Client: How does a binder grip a surface where greasy valines and isoleucines lie among positively charged lysines and an arginine? My target is a fibronectin type-III domain of mouse receptor-type tyrosine-protein phosphatase delta.

Target: VPGKPRLVINHTQMNTALIQWHPPVDTFGPLQGYRLKFGRKDMEPLTTLEFSEKEDHFTATDIHKGASYVFRLSARNKVGFGEEMVKEISVPEE

Starting nanobody: EVQLVESGGGTVQPGGSLRLSCEVSGTGFRILDAGWDRQAPGKQRELVATIDEDGSTSYADSVKGRFAISRDKDKNTVYLEMNNLKPEDTAVYYCDVLWTYPGGWFEELSWGQGTQVTVSS

Predicted structure:
């Protein structure tokens, strides 16, 4: 399975977050896609989205001020999904 | 904002060694992870080594066993030790750093202008 991808989370206007990623250095064969799980910290279930190997970003909307969010991203090859990169972000009140 | 300054590049013979340094400066920042990329003429930029916040390292197959990435949290400096260098290692090497401000909710990936490594007889 692939190693951890690199995950970059940035603020955009209108209470959105831009989530960008880069392939892991260790893919162990051609990548076939990515899986992002995200949502409010301590609130289940997380939203799960899957992306092709050619996609490298996603814009999350409805990001609430003062809330904390968790993002879990993994890459997939023919063997399966690899190790998750996990990040937590706390959104400022304003 | 942060500024990245790479050093340590140069010309060496095959089998030689170099140690690259990347000094990160600025105010009120924290480095989350770091890496080294390289780009040979006419080739795509290639990520060759990474080190994450807990110190875990990863390497491209082409450099495993020859390159070692490390960091000094007290000096905000990232290193790449390159041993047993080969002509195919010739490239401009770029340090990259993912960083944030304490209490911030966003992250930024920054990289320097690069340092040239040339391996030739």
């Amino acid at each position: 399975v692939p190693g951890k991808p690199r995950l970059v989370i940035n603020h955009t206007q209108m209470n959105t977050a831009l989530i960008q990623w880069h392939p892991p250095v260790d893919t162990f064969g051609p990548l076939q896609g990515y899986r992002l799980k995200f949502g409010r910290k301590d609130m289940e279930p997380l939203t799960t989205l899957e992306f092709s190997e050619k996609e490298d970003h996603f814009t999350a909307t409805d990001i609430h001020k003062g809330a904390s969010y968790v993002f879990r991203l993994s890459a997939r090859n023919k063997v399966g999904f690899g190790e998750e990169m996990v990040k937590e972000i706390s959104v400022p009140e304003e | 904002e942060v500024q990245l300054v790479e050093s340590g590049g140069g010309t060496v013979q095959p089998g030689g060694s170099l140690r690259l340094s990347c000094e990160v400066s600025g105010t009120g920042f924290r480095i989350l992870d770091a890496g080294w990329d390289r780009q040979a003429p006419g080739k795509q930029r290639e990520l060759v080594a990474t080190i994450d916040e807990d110190g875990s390292t990863s390497y491209a197959d082409s450099v495993k066993g020859r390159f070692a990435i490390s960091r000094d949290k007290d000096k905000n400096t990232v290193y790449l030790e390159m041993n047993n260098l080969k002509p195919e290692d010739t490239a401009v090497y770029y340090c990259d750093v993912l960083w944030t401000y304490p209490g911030g909710w966003f992250e930024e990936l920054s990289w320097g202008q690069g340092t040239q490594v040339t391996v030739s007889s």

Consultant: It has to balance nonpolar packing with charge pairing. Everything I say about binding comes from computed structures, not measurements. Numbering is sequential along each chain, rather than by an antibody scheme.

Client: In the binder's CDR3, Leu98 packs on target Val8, while Gly104 has no steady partner. Does L98D+G104E make it stickier?

Consultant: No, it is predicted to be less sticky, with no reliable pose. Charge beside Val8 may be costly, but either mutation could be responsible.

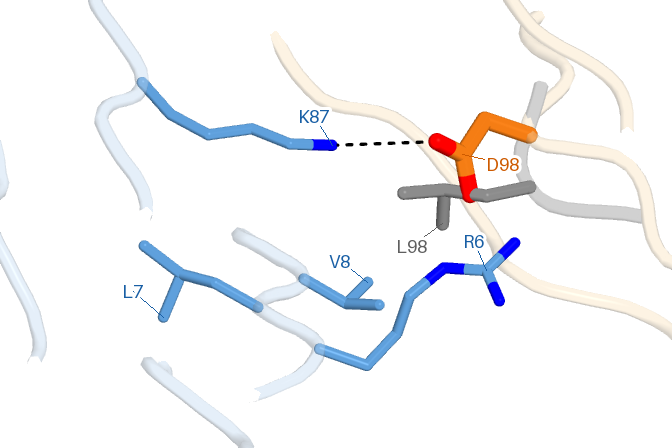
L98D near target Arg6, Val8 and Lys87, with the old side chain gray, the new orange and target residues blue. Only one of the repeated predictions is pictured each time, with dashes for its possible hydrogen bonds; the text goes by what most predictions agree on, which may be fewer bonds.

Client: Leu109 grazes target Arg6, Val8 and His22. Is the L109H mutant a poorer binder?

Consultant: Yes, poorer in the prediction. Its placement is too uncertain to explain why.

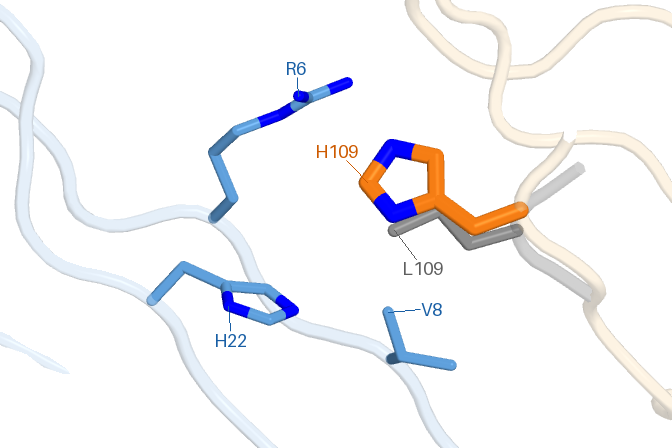
L109H beside target Arg6, Val8 and His22.

Client: Is binding lost with Y59M+L98T? Tyr59 brushes target Val25 and Asp26, and Leu98 rests on Val8.

Consultant: No, predicted binding is preserved, so we keep the starting design. Thr98 still packs on Val8 and hydrogen-bonds to target Arg6, perhaps offsetting its smaller nonpolar surface. Met59 stays peripheral.

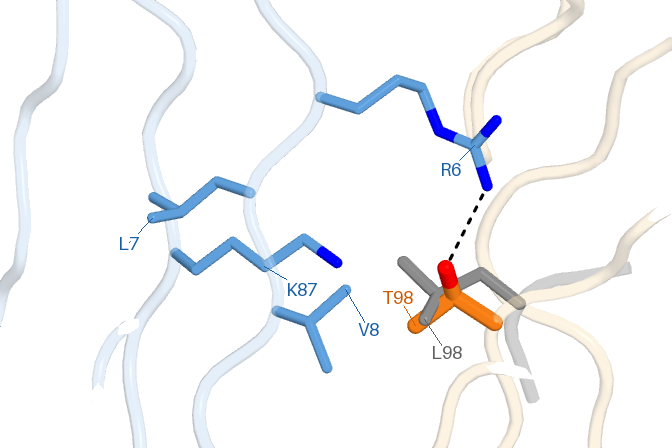
L98T near target Arg6, Val8 and Lys87.

Client: Binder Asp33 forms a salt bridge with target Arg6. Does D33E+L98N, also replacing the leucine against Val8, add stickiness?

Consultant: No, the modelled binder is less sticky and has no dependable pose. A longer acid or a polar amide might fit badly; I can't separate them.

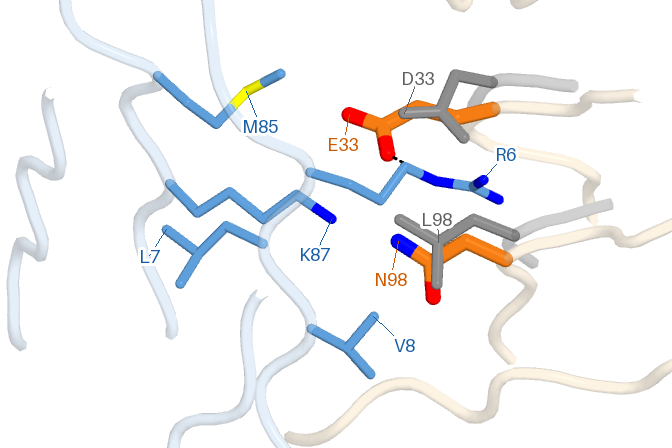
D33E+L98N near target Arg6, Val8 and Lys87.

Client: Ser58, in CDR2, barely reaches target Val25 and Asp26. Is S58Y poorer?

Consultant: Yes, it is expected to be poorer. No trustworthy arrangement emerges, possibly because the ring is too bulky here.

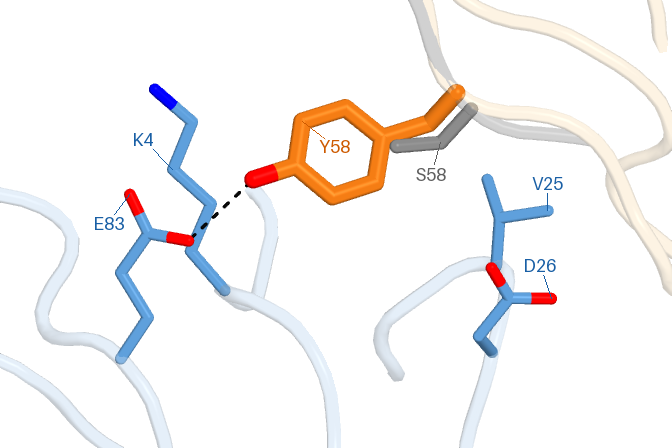
S58Y near target Lys4, Val25 and Asp26.

Client: Is binding lost with S58A at that same spot?

Consultant: No, predicted binding is gained, making this the best design so far. Ala58 touches the same residues just as lightly, so contacts don't explain it. A small nonpolar group may suit Val25.

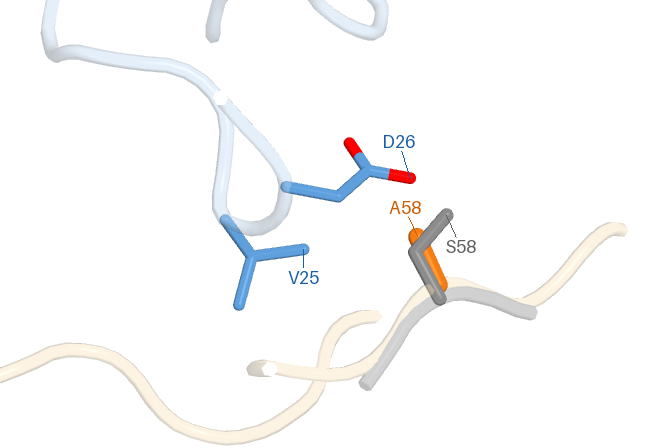
S58A beside target Val25 and Asp26.

Client: With Ala58 in place, Leu98 packs on target Val8 and Leu109 on target His22. Is L98I+L109W stickier?

Consultant: Yes, stickier by prediction, and we keep both. Ile98 holds Val8, while Trp109 spreads across Arg6, Val8 and His22. Binder Asp33 switches from Arg6 to target Lys87, and binder Thr50 packs on Arg6. Broader packing may help, though neither mutation earns separate credit.

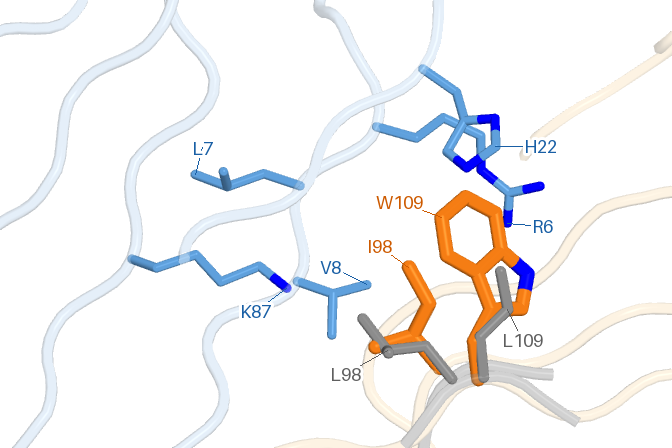
L98I+L109W near target Arg6, Val8 and His22.

Client: Tyr59 skims target Val25 and Asp26; Asp96 pairs with target Arg6. Is Y59K+D96S poorer than the best design so far?

Consultant: Yes, far poorer in the model. Ser96 offers Arg6 only a hydrogen bond, Lys59 barely engages, and Asp33 loses its bridge to Lys87. I suspect the missing acid, though the added positive charge could contribute.

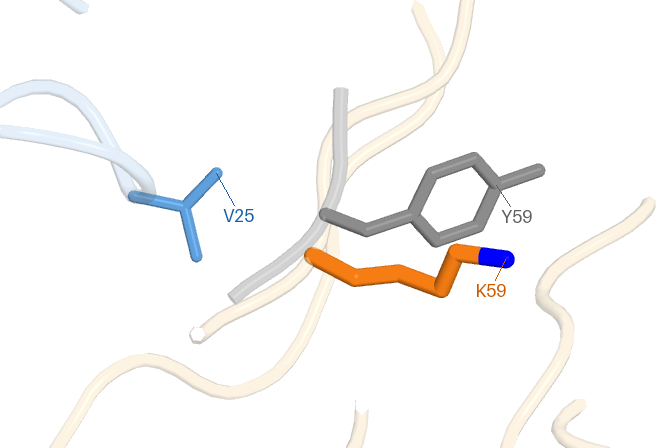
Y59K near target Val25.

Client: In CDR1, Asp33 pairs with target Lys87 and Gly35 just reaches target Arg6. Is binding lost with D33E+G35D?

Consultant: Yes, predicted binding declines sharply, leaving no credible pose. Extra negative charge sounds suitable, but larger side chains may crowd this spot.

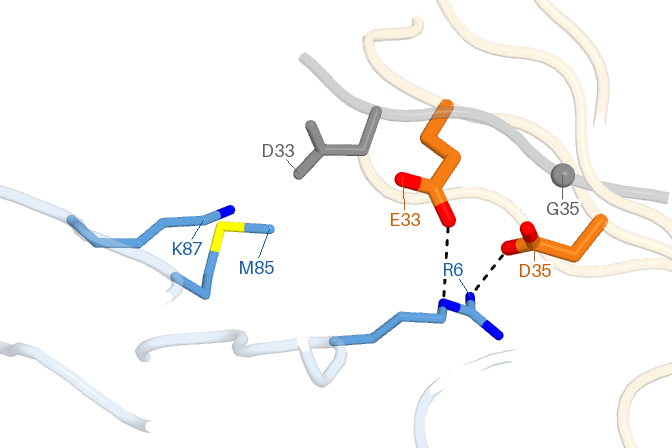
D33E+G35D near target Arg6, Met85 and Lys87.

Client: Ala58 lightly touches target Val25, as Glu108 does target Asn10. Does A58Y+E108N make it stickier?

Consultant: No, it is computed to be less sticky. Tyr58 only grazes target Lys4, Val25 and Glu83, and Asn108 remains marginal. This fits tyrosine's earlier setback, although Asn108 may share the blame.

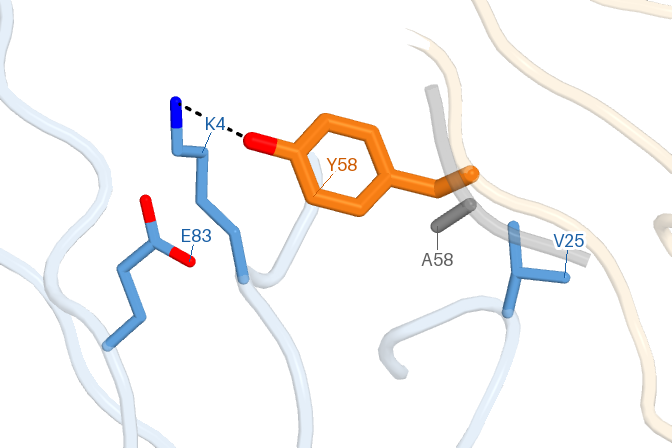
A58Y near target Lys4, Val25 and Glu83.

Client: Pro102 has no steady partner, and Phe106 packs on target Asn10. Is P102I+F106W poorer?

Consultant: No, it is a better predicted binder, and both mutations carry forward. Trp106 covers target Asn10 and His11, while binder Asp54 gains a salt bridge with target Lys4. The larger ring plausibly helps, but Ile102, despite lacking steady contact, could reshape the loop.

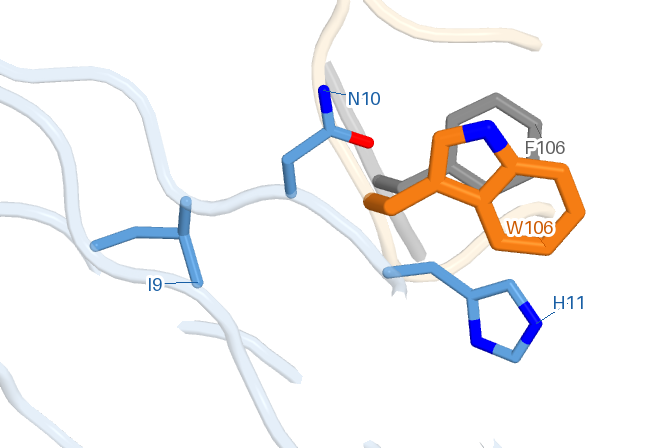
F106W beside target Ile9, Asn10 and His11.

Client: Ser56 brushes target Lys4, and Ile98 sits on target Val8. Is binding lost with S56I+I98T?

Consultant: Yes, modelled binding declines. Thr98 keeps Val8, but Ile56 finds no partner. Asp54 loses Lys4, Asp33 returns to Arg6, and binder Glu107 shifts its packing from target Ile9 to Val8. Threonine was tolerated in another pairing, so the cause is unclear.

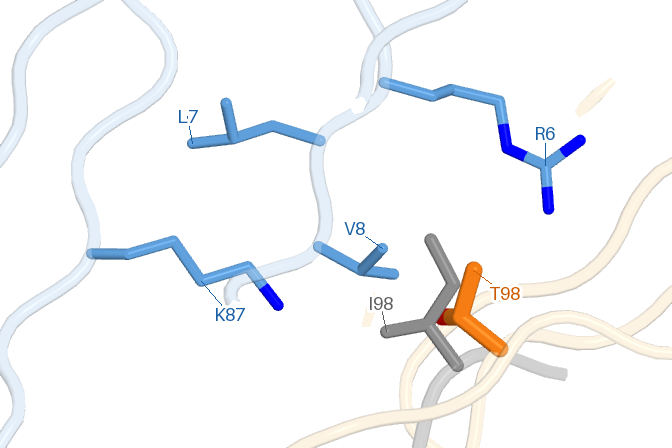
I98T near target Arg6, Val8 and Lys87.

Client: Does S56D, replacing that serine near target Lys4, make it stickier?

Consultant: No, about equally sticky in the prediction, so Ser56 stays. Asp56 bridges to Lys4 as Asp54 lets go, apparently just trading partners.

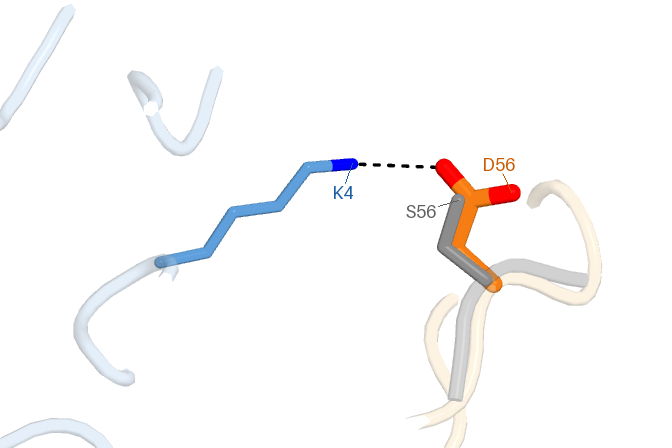
S56D beside target Lys4.

Client: Asp52 pairs with target Lys4, and Trp109 covers target Arg6, Val8 and His22. Is D52K+W109L poorer?

Consultant: Yes, it is predicted to be much poorer. Lys52 lies against Lys4, Leu109 retains only His22, and the Asp33 and Asp54 bridges vanish. Like-charge repulsion is a likely cause, possibly compounded by reduced packing.

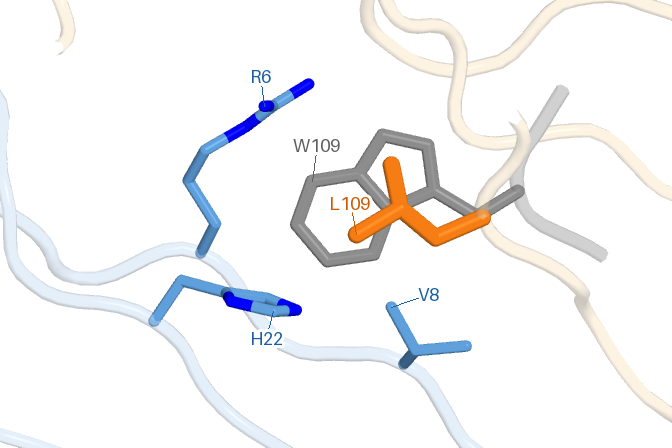
W109L near target Arg6, Val8 and His22.

Client: Is binding lost with W105T+W109H? Trp105 packs on target His11, Ile89, Val91 and Pro92; Trp109 on Arg6, Val8 and His22.

Consultant: No, computed binding is gained, giving a new best design so far. Thr105 keeps Ile89 and Pro92 and hydrogen-bonds to the backbone of target Ser90. His109 packs on Val8 and Ile98 reaches Arg6, though Asp54 releases Lys4. The new hydrogen bond may outweigh lost bulk. His109 hurt the starting design, so it either depends on context or is being carried by Thr105.

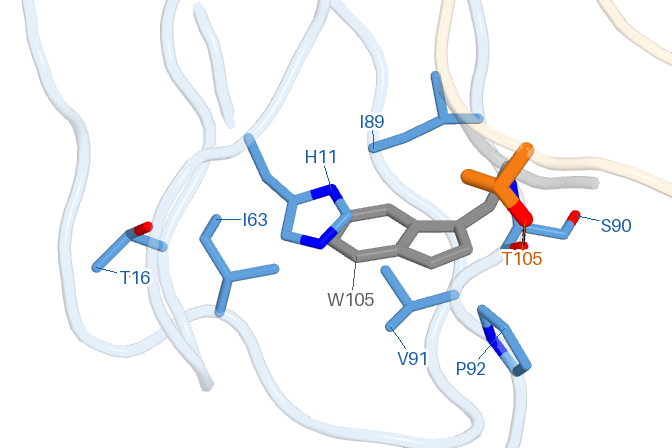
W105T near target Ile89, Ser90 and Pro92.

Client: Ile98 now packs on target Arg6 and Val8, and His109 on Val8. Is I98D+H109Q stickier?

Consultant: No, far less sticky by prediction. Asp98 bridges to Arg6 and Gln109 hydrogen-bonds to target His22, but Asp33 loses Lys87. Asp98 still lies against Val8, so trading nonpolar cover for charge probably costs more than the new bonds repay.

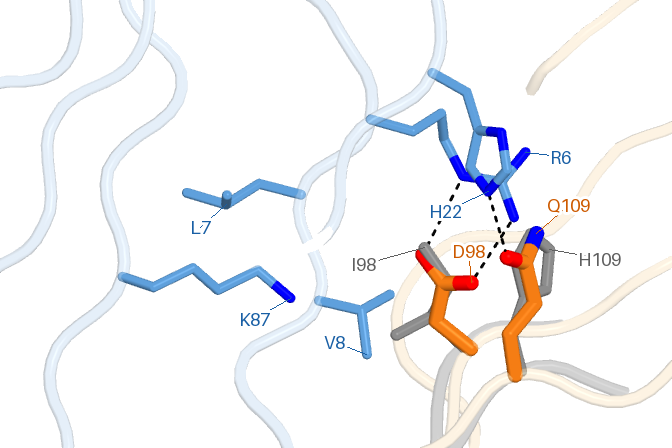
I98D+H109Q near target Arg6, Val8 and His22.

Client: Which design comes out best overall?

Consultant: The one carrying S58A+L98I+P102I+W105T+F106W+L109H. It is predicted to bind far better than the start, with a confidently modelled interface.

Final design: EVQLVESGGGTVQPGGSLRLSCEVSGTGFRILDAGWDRQAPGKQRELVATIDEDGSTAYADSVKGRFAISRDKDKNTVYLEMNNLKPEDTAVYYCDVIWTYIGGTWEEHSWGQGTQVTVSS

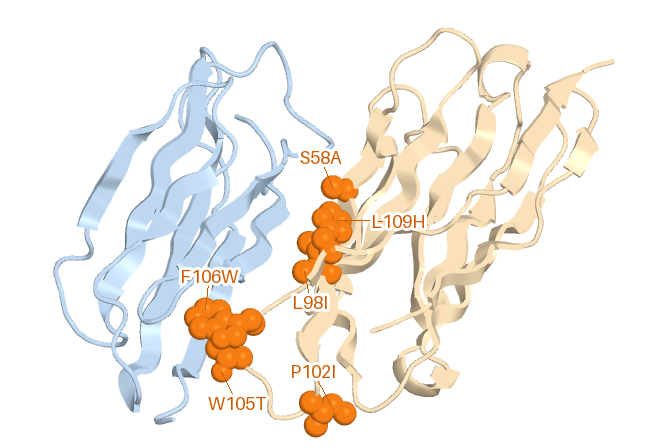
The final complex, target pale blue and binder pale orange, with side chains changed from the start as orange spheres.

Client: So what does this target want?

Consultant: The predictions favor acids facing its positive residues: binder Asp52 at Lys4, Asp96 at Arg6, and Asp33 and Glu107 at Lys87. Glu107 also pairs backbone to backbone with target Ile9, though it is never varied here.

They favor nonpolar Ile98 over target Val8 and Arg6, with His109 alongside Val8. Binder Trp106 supplies a broad ring across target Ile9, Asn10, His11, Ala17 and Ile89, while small Thr105 reaches the target's Ser90 backbone. Near target Val25, where framework Leu47 packs, binder position 58 does best with alanine.

They disfavor tyrosine at binder position 58. Judging only from paired mutations, also avoid aspartate or asparagine at 98, enlarging 33 or 35, and removing the acids at 52 or 96. An added salt bridge is no guarantee of better predicted binding, since it may displace another or put charge against a greasy patch.